The nanobody covered a mostly helical surface of its target, a DUF2267 domain-containing protein from unclassified Nitrospirota. Aromatic and aliphatic side chains lay there among charged ones, and the binder met them with all three CDR loops and part of its framework.

The target sequence, possibly one domain of the protein: MKYDDFAQFVKERTRFRSDEDANRAISSVIELLGQRISSSQAVDIAAALPPEVRPYLMQRVQTPEAEPFALEKFLSAVGERTGVDRAAAGEQARAVLSVVGEWLPREELRDTLAQLPNEMRGFFEWMKKAA

The starting nanobody: QVQLQESGGGLVQPGGSLRLSCAASGRTFRFIPMGWFRQAPGKGREFVASINALGHSTDYTDSVKGRFTISRDNAKNTMYLQMNNLKPEDTATYYCARPDFLGGLGPGDVELHWGQGTQVTVSS

This is the structural model for those sequences.
Amino acid sequence: MKYDDFAQFVKERTRFRSDEDANRAISSVIELLGQRISSSQAVDIAAALPPEVRPYLMQRVQTPEAEPFALEKFLSAVGERTGVDRAAAGEQARAVLSVVGEWLPREELRDTLAQLPNEMRGFFEWMKKAA
Amino acid sequence: QVQLQESGGGLVQPGGSLRLSCAASGRTFRFIPMGWFRQAPGKGREFVASINALGHSTDYTDSVKGRFTISRDNAKNTMYLQMNNLKPEDTATYYCARPDFLGGLGPGDVELHWGQGTQVTVSS
């Protein structure tokens, strides 16, 4: 599966000013995701993703998970890396993670979500029952 | 933005078949997942089937598995629902749906954009 296809799917799910901005959002969100899952899970999902993003997923700070995962810290880190506010960081995270969720096998997605807070489930699972 | 228009509904006897279509406008169809929902009189909308943007991963509610097949033709900007072995309990208004990723939602929620609906009636 080619990176240009992955990036095009992301660019249809939020607005970017340039391809460079889209690439930065993709690398930032995937790198931050990799820091929040186990290394074995990162290896497992890397096979489903384009080769170009695998280094970002595997580029980890060798830190035990010492702090609780917090959605606000995740989004703040995205915004700092991409130069956007909290709302736009949320849109960028949703755009990238929703594409990741569609590209992962169902088992790998389930195992990934088990390592993340429940409030992140909606980034990966986006079809919701109508009221 | 994108408009959705369902067609192909009608009156059919139990055991019969219908093929629903959902035509989408715009160039974004091939990059987004799509789904079918239905609503019987006096009830809420319920999920029927979904298909990812590439057309390779599908999901179905249990009551239609083996009888309904969702598909898409990205060259025609059209999604389909082939409905076989129809039963009276399949009687409903059927809606196609797409996510609105640009709607400015908070994390974790994606709103759905709906078509106008097409009526399917299964009756002897």
């Amino acid at each position: 599966m080619k990176y240009d296809d992955f990036a095009q799917f992301v660019k249809e799910r939020t607005r970017f000013r340039s391809d460079e901005d889209a690439n930065r959002a993709i690398s930032s969100v995937i790198e931050l995701l990799g820091q929040r899952i186990s290394s074995s899970q990162a290896v497992d999902i890397a096979a489903a993703l384009p080769p170009e993003v695998r280094p970002y997923l595997m580029q980890r700070v060798q830190t035990p998970e010492a702090e609780p995962f917090a959605l606000e810290k995740f989004l703040s880190a995205v915004g700092e890396r991409t130069g956007v506010d909290r709302a736009a960081a949320g849109e960028q995270a949703r755009a990238v993670l929703s594409v990741v969720g569609e590209w992962l096998p169902r088992e790998e997605l389930r195992d990934t979500l088990a390592q993340l807070p429940n409030e992140m489930r909606g980034f990966f699972e986006w079809m919701k029952k109508a009221a | 933005q994108v408009q959705l228009q369902e067609s192909g509904g009608g009156l059919v006897q139990p055991g019969g078949s219908l093929r629903l279509s959902c035509a989408a406008s715009g160039r974004t169809f091939r990059f987004i997942p799509m789904g079918w929902f239905r609503q019987a009189p006096g009830k809420g909308r319920e999920f029927v089937a979904s298909i990812n943007a590439l057309g390779h991963s599908t999901d179905y509610t249990d009551s239609v598995k083996g009888r309904f097949t969702i598909s898409r033709d990205n060259a025609k900007n059209t999604m389909y629902l082939q409905m076989n072995n129809l039963k009276p309990e399949d009687t409903a208004t059927y809606y196609c749906a797409r996510p609105d990723f640009l709607g400015g939602l908070g994390p974790g929620d994606v709103e759905l954009h709906w078509g106008q609906g097409t009526q399917v009636t299964v009756s002897s």

Numbering runs sequentially along each chain and follows no antibody scheme. Every structure and every effect on binding described here came from computation, not experiment. Each variant made one change to the working design, the best up to that point, and was compared with it.

## Variant 1: p.Phe101Gln

In CDR3, Phe101 lay against the target's Arg13 and Trp126, and its backbone hydrogen-bonded to Arg94. The p.Phe101Gln variant was predicted to keep about the same affinity, so the working design stayed unchanged. Glutamine gave up those contacts and bonded to the target's Glu12 backbone, while binder Pro33 and Pro99 reached Met127. Gains and losses may have roughly cancelled.

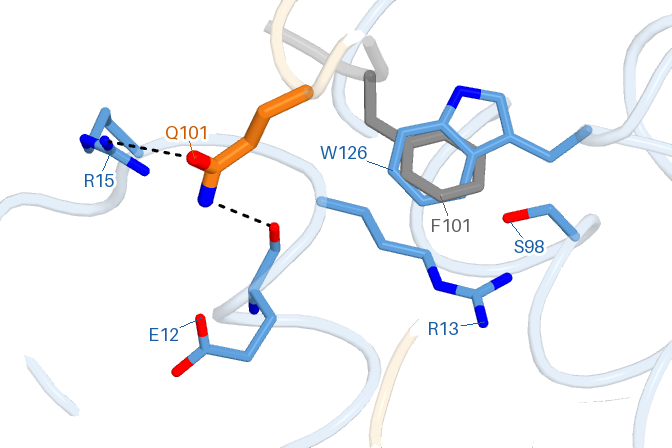
The p.Phe101Gln change near target Glu12, Arg13 and Trp126, with the old side chain gray, the new one orange and target residues blue. The close-ups each come from a single predicted structure, whose polar contacts are dashed; a bond that most other predictions lack is treated as absent in the text.

## Variant 2: p.Leu102Val

Leu102, also in CDR3, touched the target's Thr14. Introduced into the binder, p.Leu102Val improved the predicted affinity and was carried forward. Valine touched both Thr14 and Arg15. Elsewhere in the loop, Phe101 and Gly104 made new contacts with target Arg94, and Pro107 reached Gly122. The shorter, branched side chain probably let CDR3 settle closer.

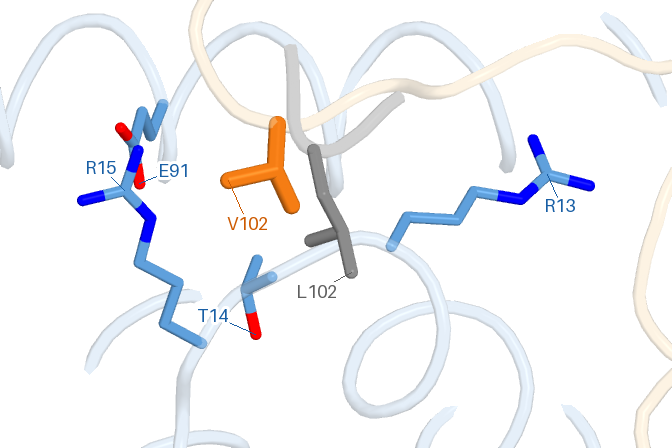
The p.Leu102Val change beside target Thr14 and Arg15.

## Variant 3: p.Pro33Ser

Consider p.Pro33Ser, in CDR1, where the proline ring rested against the target's Glu102 and Trp126. It hurt predicted binding badly and was dropped. Serine still touched Trp126 and hydrogen-bonded to Glu102, but CDR3 lost the Phe101 bond to target Arg94 and the Val102 contact with Thr14. Proline's rigidity and nonpolar ring seemed worth more than the added hydrogen bond.

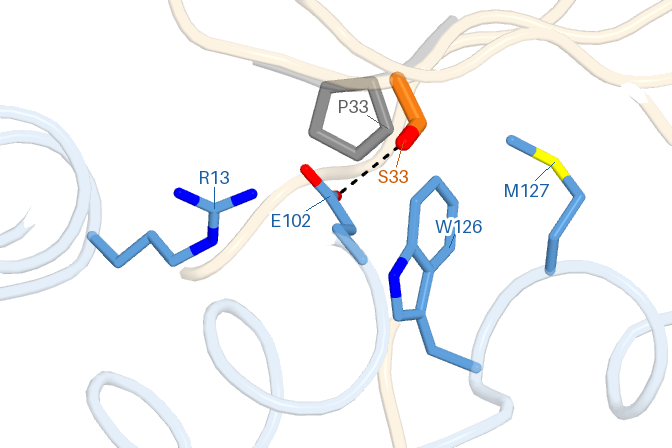
The p.Pro33Ser change with target Glu102 and Trp126.

## Variant 4: p.Phe31Arg

Phe31 of CDR1 covered the target's Gln8, Phe9 and Glu12, with a backbone hydrogen bond to Arg13. The p.Phe31Arg variant was expected to bind about as well as the working design and was not adopted. Arginine preserved all these contacts, presumably because its long stem and flat tip could cover the same surface. No salt bridge to Glu12 appeared.

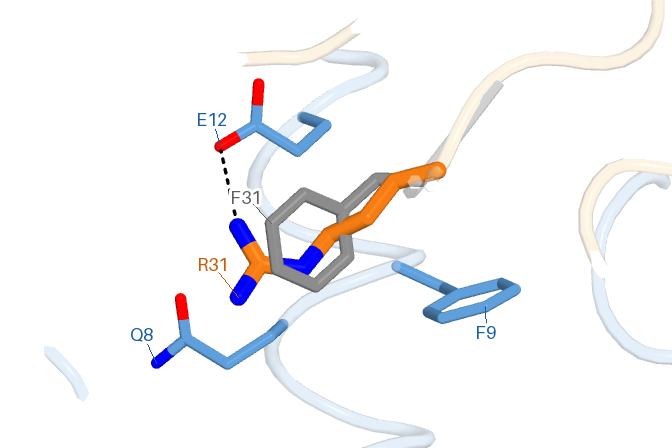
The p.Phe31Arg change with target Gln8, Phe9 and Glu12.

## Variant 5: p.Leu112Gly

Near the end of CDR3, Leu112 sat against the target's Met127 and Ala130. With p.Leu112Gly, the predicted affinity was severely compromised, and leucine stayed. Glycine made no lasting contact, and the damage spread: binder Phe101 lost its hold on Arg94 and Ser98, and Val102 left Thr14. Removing the side chain probably both uncovered a hydrophobic patch and loosened the loop.

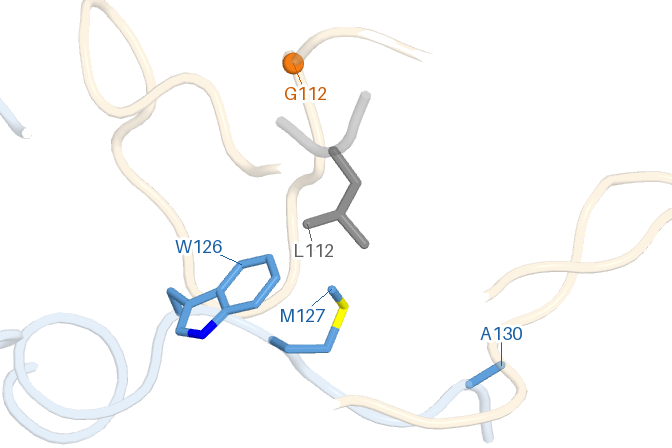
The p.Leu112Gly change near target Met127 and Ala130.

## Variant 6: p.Gly104Phe

Take p.Gly104Phe, at a CDR3 position whose only contact was a backbone hydrogen bond to the target's Arg94. It helped predicted binding and entered the working design. The ring nestled against target Leu75, Ala87, Gly90 and Phe123, and binder Gly103 gained a backbone bond to Glu91. Filling this nonpolar site apparently outweighed the losses: the old Arg94 bond, the contacts of binder Pro33 and Asn52 with Glu102, and the Asp59 salt bridge to Arg106.

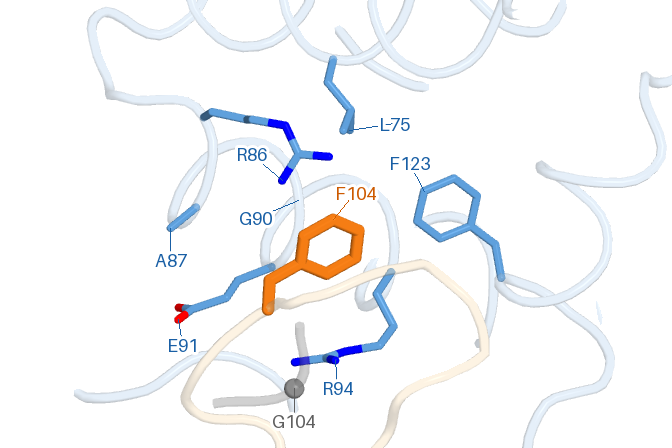
The p.Gly104Phe change among target Leu75, Ala87, Gly90 and Phe123.

## Variant 7: p.Leu54Val

In CDR2, Leu54 leaned on the target's Phe9 and Trp103. The p.Leu54Val variant was predicted to gain affinity and became the working design. Valine kept both aromatic partners and added side-chain contact and a backbone hydrogen bond with target Glu102, although binder Ser50 left Met127. A shorter hydrophobic side chain likely allowed the backbone to approach the glutamate.

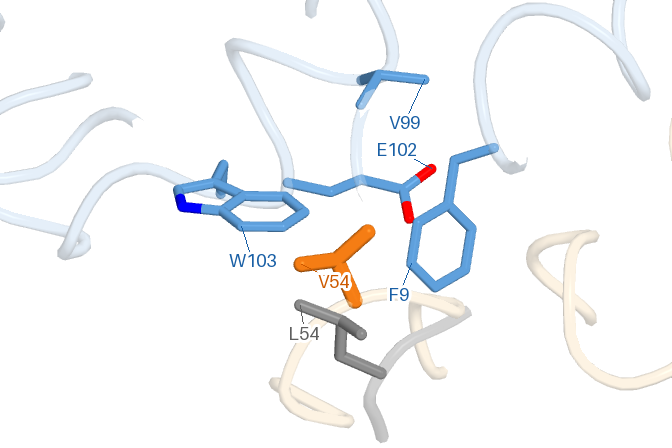
The p.Leu54Val change with target Phe9, Glu102 and Trp103.

## Variant 8: p.Phe31Leu

Phe31 still lay across the target's Gln8, Phe9 and Glu12 and bonded to Arg13. Placed in the binder, p.Phe31Leu lowered the predicted affinity and was set aside. Leucine kept the same partners, and binder Thr28 and Arg30 even gained hydrogen bonds to Glu12 and Gln8, but Val54 lost its grip on Glu102. Since arginine had been tolerated in an earlier design, reach or flatness may have mattered more here than hydrophobicity.

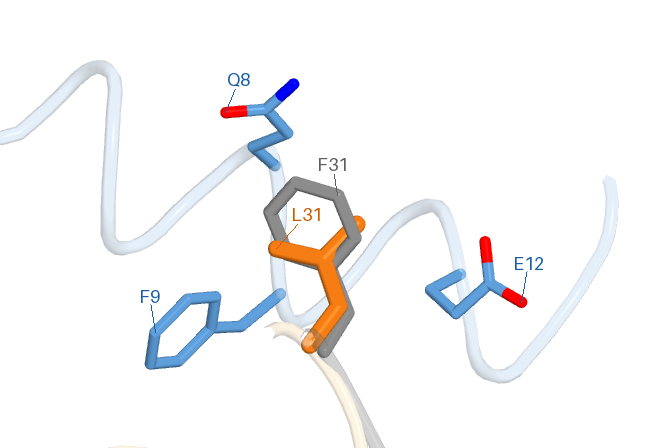
The p.Phe31Leu change with target Gln8, Phe9 and Glu12.

## Variant 9: p.Phe104Tyr

Now to p.Phe104Tyr, which added a hydroxyl to the CDR3 ring seated against the target's Leu75, Gly90 and Phe123. It weakened modelled binding sharply, so phenylalanine remained. Tyrosine kept those neighbours and touched Glu91, and binder Gly108 bonded to the Gly122 backbone. However, Ala53 and Val54 lost their bonds to target Glu102. The hydroxyl, with no evident hydrogen-bond partner, may have fitted poorly and shifted the whole binder.

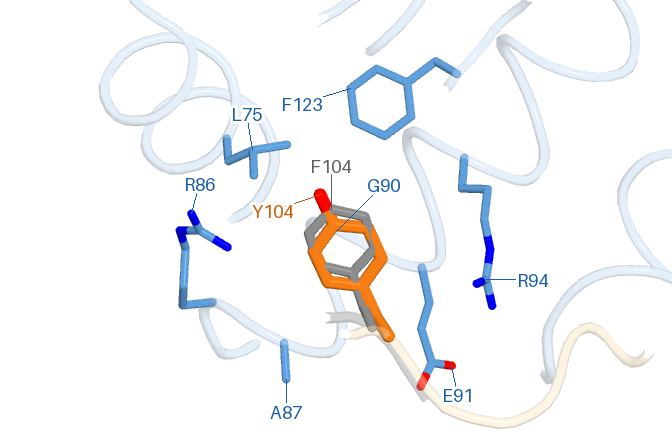
The p.Phe104Tyr change among target Leu75, Gly90, Glu91 and Phe123.

## Variant 10: p.Ile32Pro

Ile32 in CDR1 only grazed the target's Glu12 and Arg13. The p.Ile32Pro variant was predicted to lose a great deal of affinity and was discarded. Proline had no stable target contact, and binder Val54 came away from Glu102, although Ser50 reached Met127 and Phe104 reached Arg94. Proline restricts the backbone and lacks an amide hydrogen, so it probably distorted the loop carrying Phe31 and Pro33.

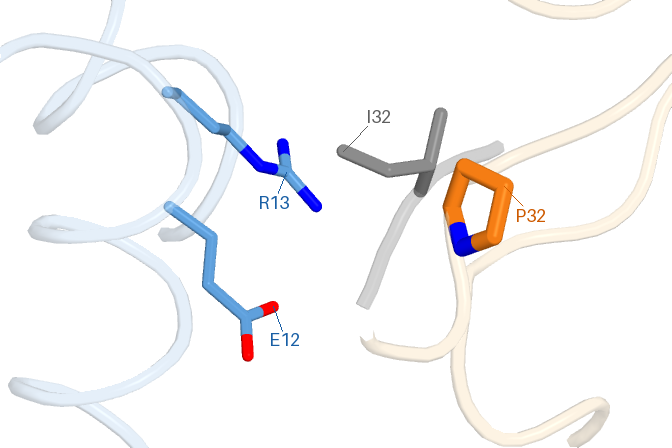
The p.Ile32Pro change near target Glu12 and Arg13.

## Variant 11: p.Phe101Glu

Phe101 remained against the target's Arg13 and Trp126, its backbone bonded to Arg94. Introducing p.Phe101Glu left the predicted affinity far poorer, and the change was not kept. The complex could not be modelled with confidence, so no contacts could explain the result. Neutral glutamine had been tolerated earlier, which suggested that the negative charge was the problem, despite the nearby arginines.

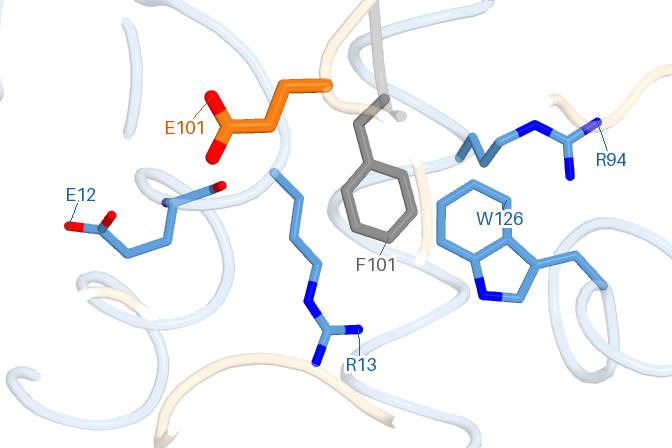
The p.Phe101Glu change with target Glu12, Arg13, Arg94 and Trp126.

## Variant 12: p.Ala53Trp

Consider p.Ala53Trp in CDR2, where alanine touched the target's Phe9 and made a backbone hydrogen bond to Glu102. It greatly harmed predicted binding and was rejected. Tryptophan still met Phe9, but neither its backbone nor that of Val54 bonded to Glu102. The bulky indole probably held the loop away from the surface.

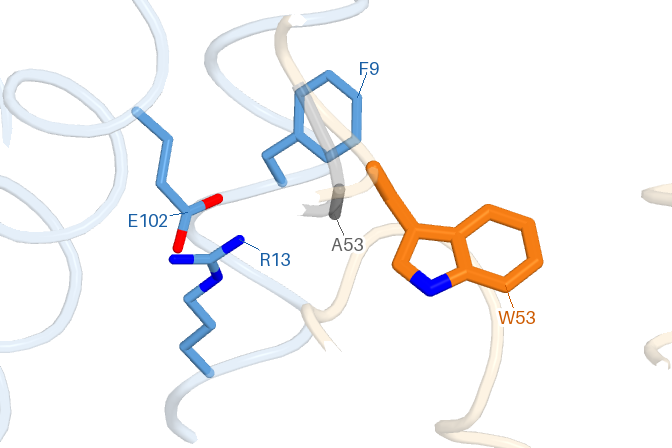
The p.Ala53Trp change near target Phe9 and Glu102.

## Variant 13: p.Pro99Asp

At the start of CDR3, Pro99 rested on the target's Trp126. The p.Pro99Asp variant was expected to lose affinity, and proline was retained. The new contacts looked attractive: aspartate stayed against Trp126, hydrogen-bonded to it and formed a salt bridge with Arg94, while binder Pro107 reached Glu119. They did not account for the loss, which may have reflected the cost of burying a charge or relaxing the loop.

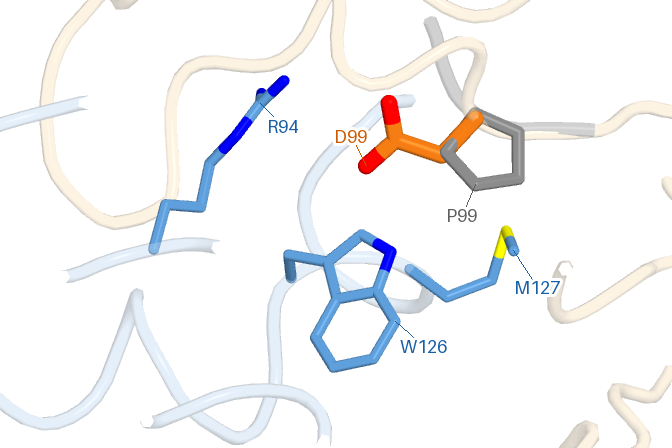
The p.Pro99Asp change with target Arg94 and Trp126.

## Variant 14: p.Arg27Lys

Arg27 in CDR1 had no persistent contact with the target. With p.Arg27Lys in the binder, the predicted affinity was essentially conserved, and the working design stood. Lysine likewise stayed clear, as suited an exchange of like charges outside the interface. Elsewhere, binder Ser50 gained contact with Met127 and Asp59 lost its packing against Lys128, with little apparent net effect.

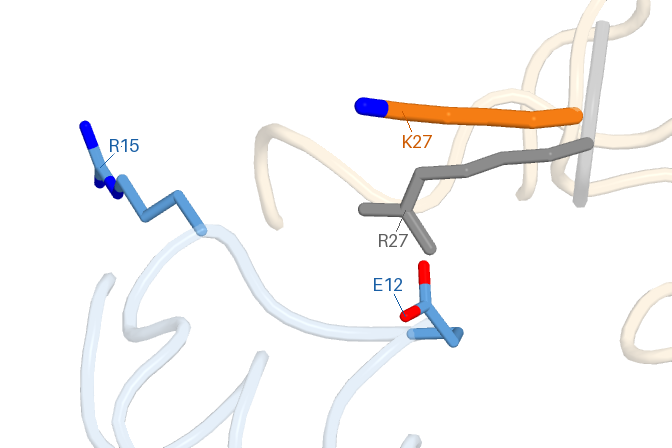
The p.Arg27Lys change, shown with target Glu12 and Arg15.

## Variant 15: p.Ala53Leu

Take p.Ala53Leu, another replacement for the CDR2 alanine that touched the target's Phe9 and bonded to Glu102. It hurt predicted binding severely and was dropped. Leucine touched both residues, but its backbone bond was gone, and binder Val54 lost Glu102 altogether. Together with the tryptophan result, this suggested that there was room only for a small side chain.

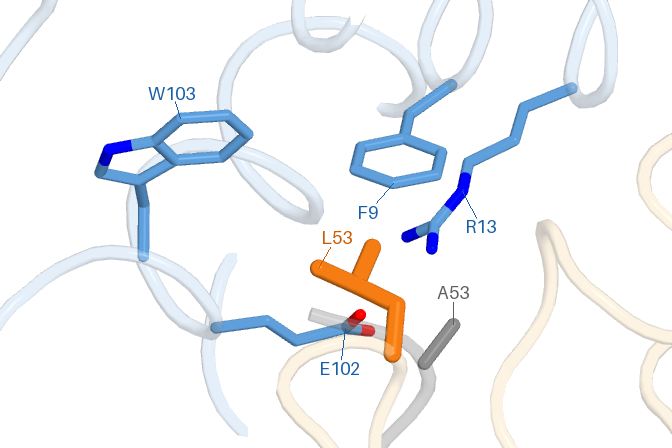
The p.Ala53Leu change near target Phe9 and Glu102.

## Variant 16: p.Ile32Leu

Ile32 still made only glancing contact with the target's Glu12 and Arg13. The p.Ile32Leu variant was predicted to hold roughly the same affinity and was not carried forward. Leucine brushed the same residues, and binder Gly108 gained a backbone bond to Gly122. This tolerance fitted the idea that proline had disturbed the backbone at this position.

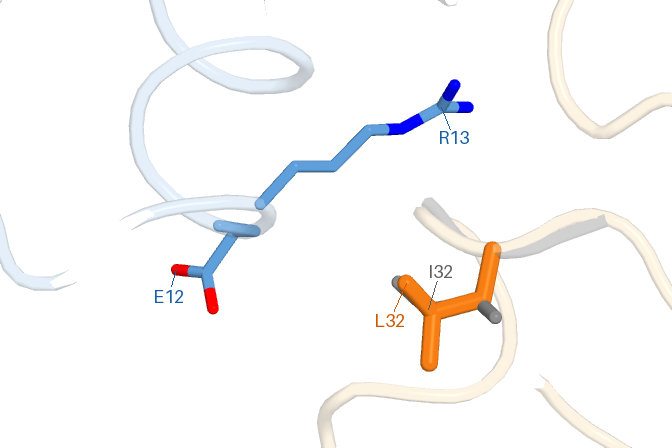
The p.Ile32Leu change near target Glu12 and Arg13.

## What the target asked of a binder

The best design overall was variant 7, combining p.Leu102Val, p.Gly104Phe and p.Leu54Val. Its predicted binding was far better than the starting nanobody's, and its interface was modelled with confidence.

The final sequence: QVQLQESGGGLVQPGGSLRLSCAASGRTFRFIPMGWFRQAPGKGREFVASINAVGHSTDYTDSVKGRFTISRDNAKNTMYLQMNNLKPEDTATYYCARPDFVGFLGPGDVELHWGQGTQVTVSS

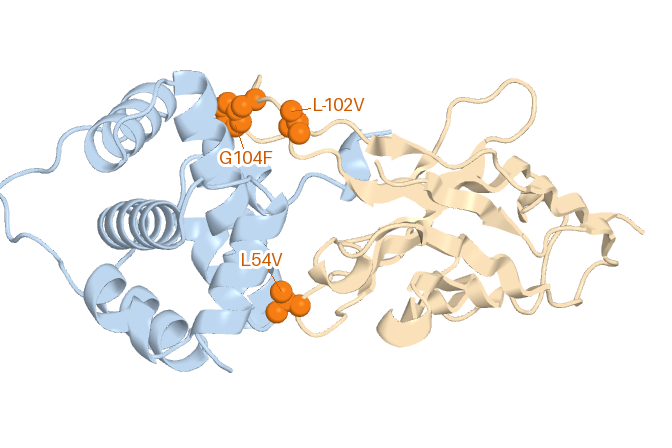
The final complex, with the target pale blue, the binder pale orange and side chains that differ from the start as orange spheres.

In CDR3, the predictions favored phenylalanine at 104, filling the site formed by target Leu75, Gly90 and Phe123, and a hydrophobic Leu112 near Ala130. Valine was preferred to leucine at 102, perhaps for loop shape, since its direct contacts did not persist in the final model. Position 101 accepted phenylalanine or neutral glutamine. Binder Pro33 and Pro99, both against target Trp126, did better than the polar replacements tried.

In CDR2, the predictions favored a small Ala53 and a compact Val54, touching target Phe9 while their backbones bonded to Glu102. The Val54 bond vanished in several of the poorer variants, even after distant changes. In CDR1, position 31 suited a long or flat side chain, phenylalanine or arginine, while 27 and 32 tolerated conservative swaps. Framework Phe37 and Phe47 also lay against target Met127, but were never varied.

The predictions argued against bulk at binder position 53, a hydroxyl on the ring at 104, acidic residues at 99 and 101, proline at 32, leucine at 31 and glycine at 112. Overall, they favored close nonpolar fit and intact backbone hydrogen bonds over added polar side-chain contacts.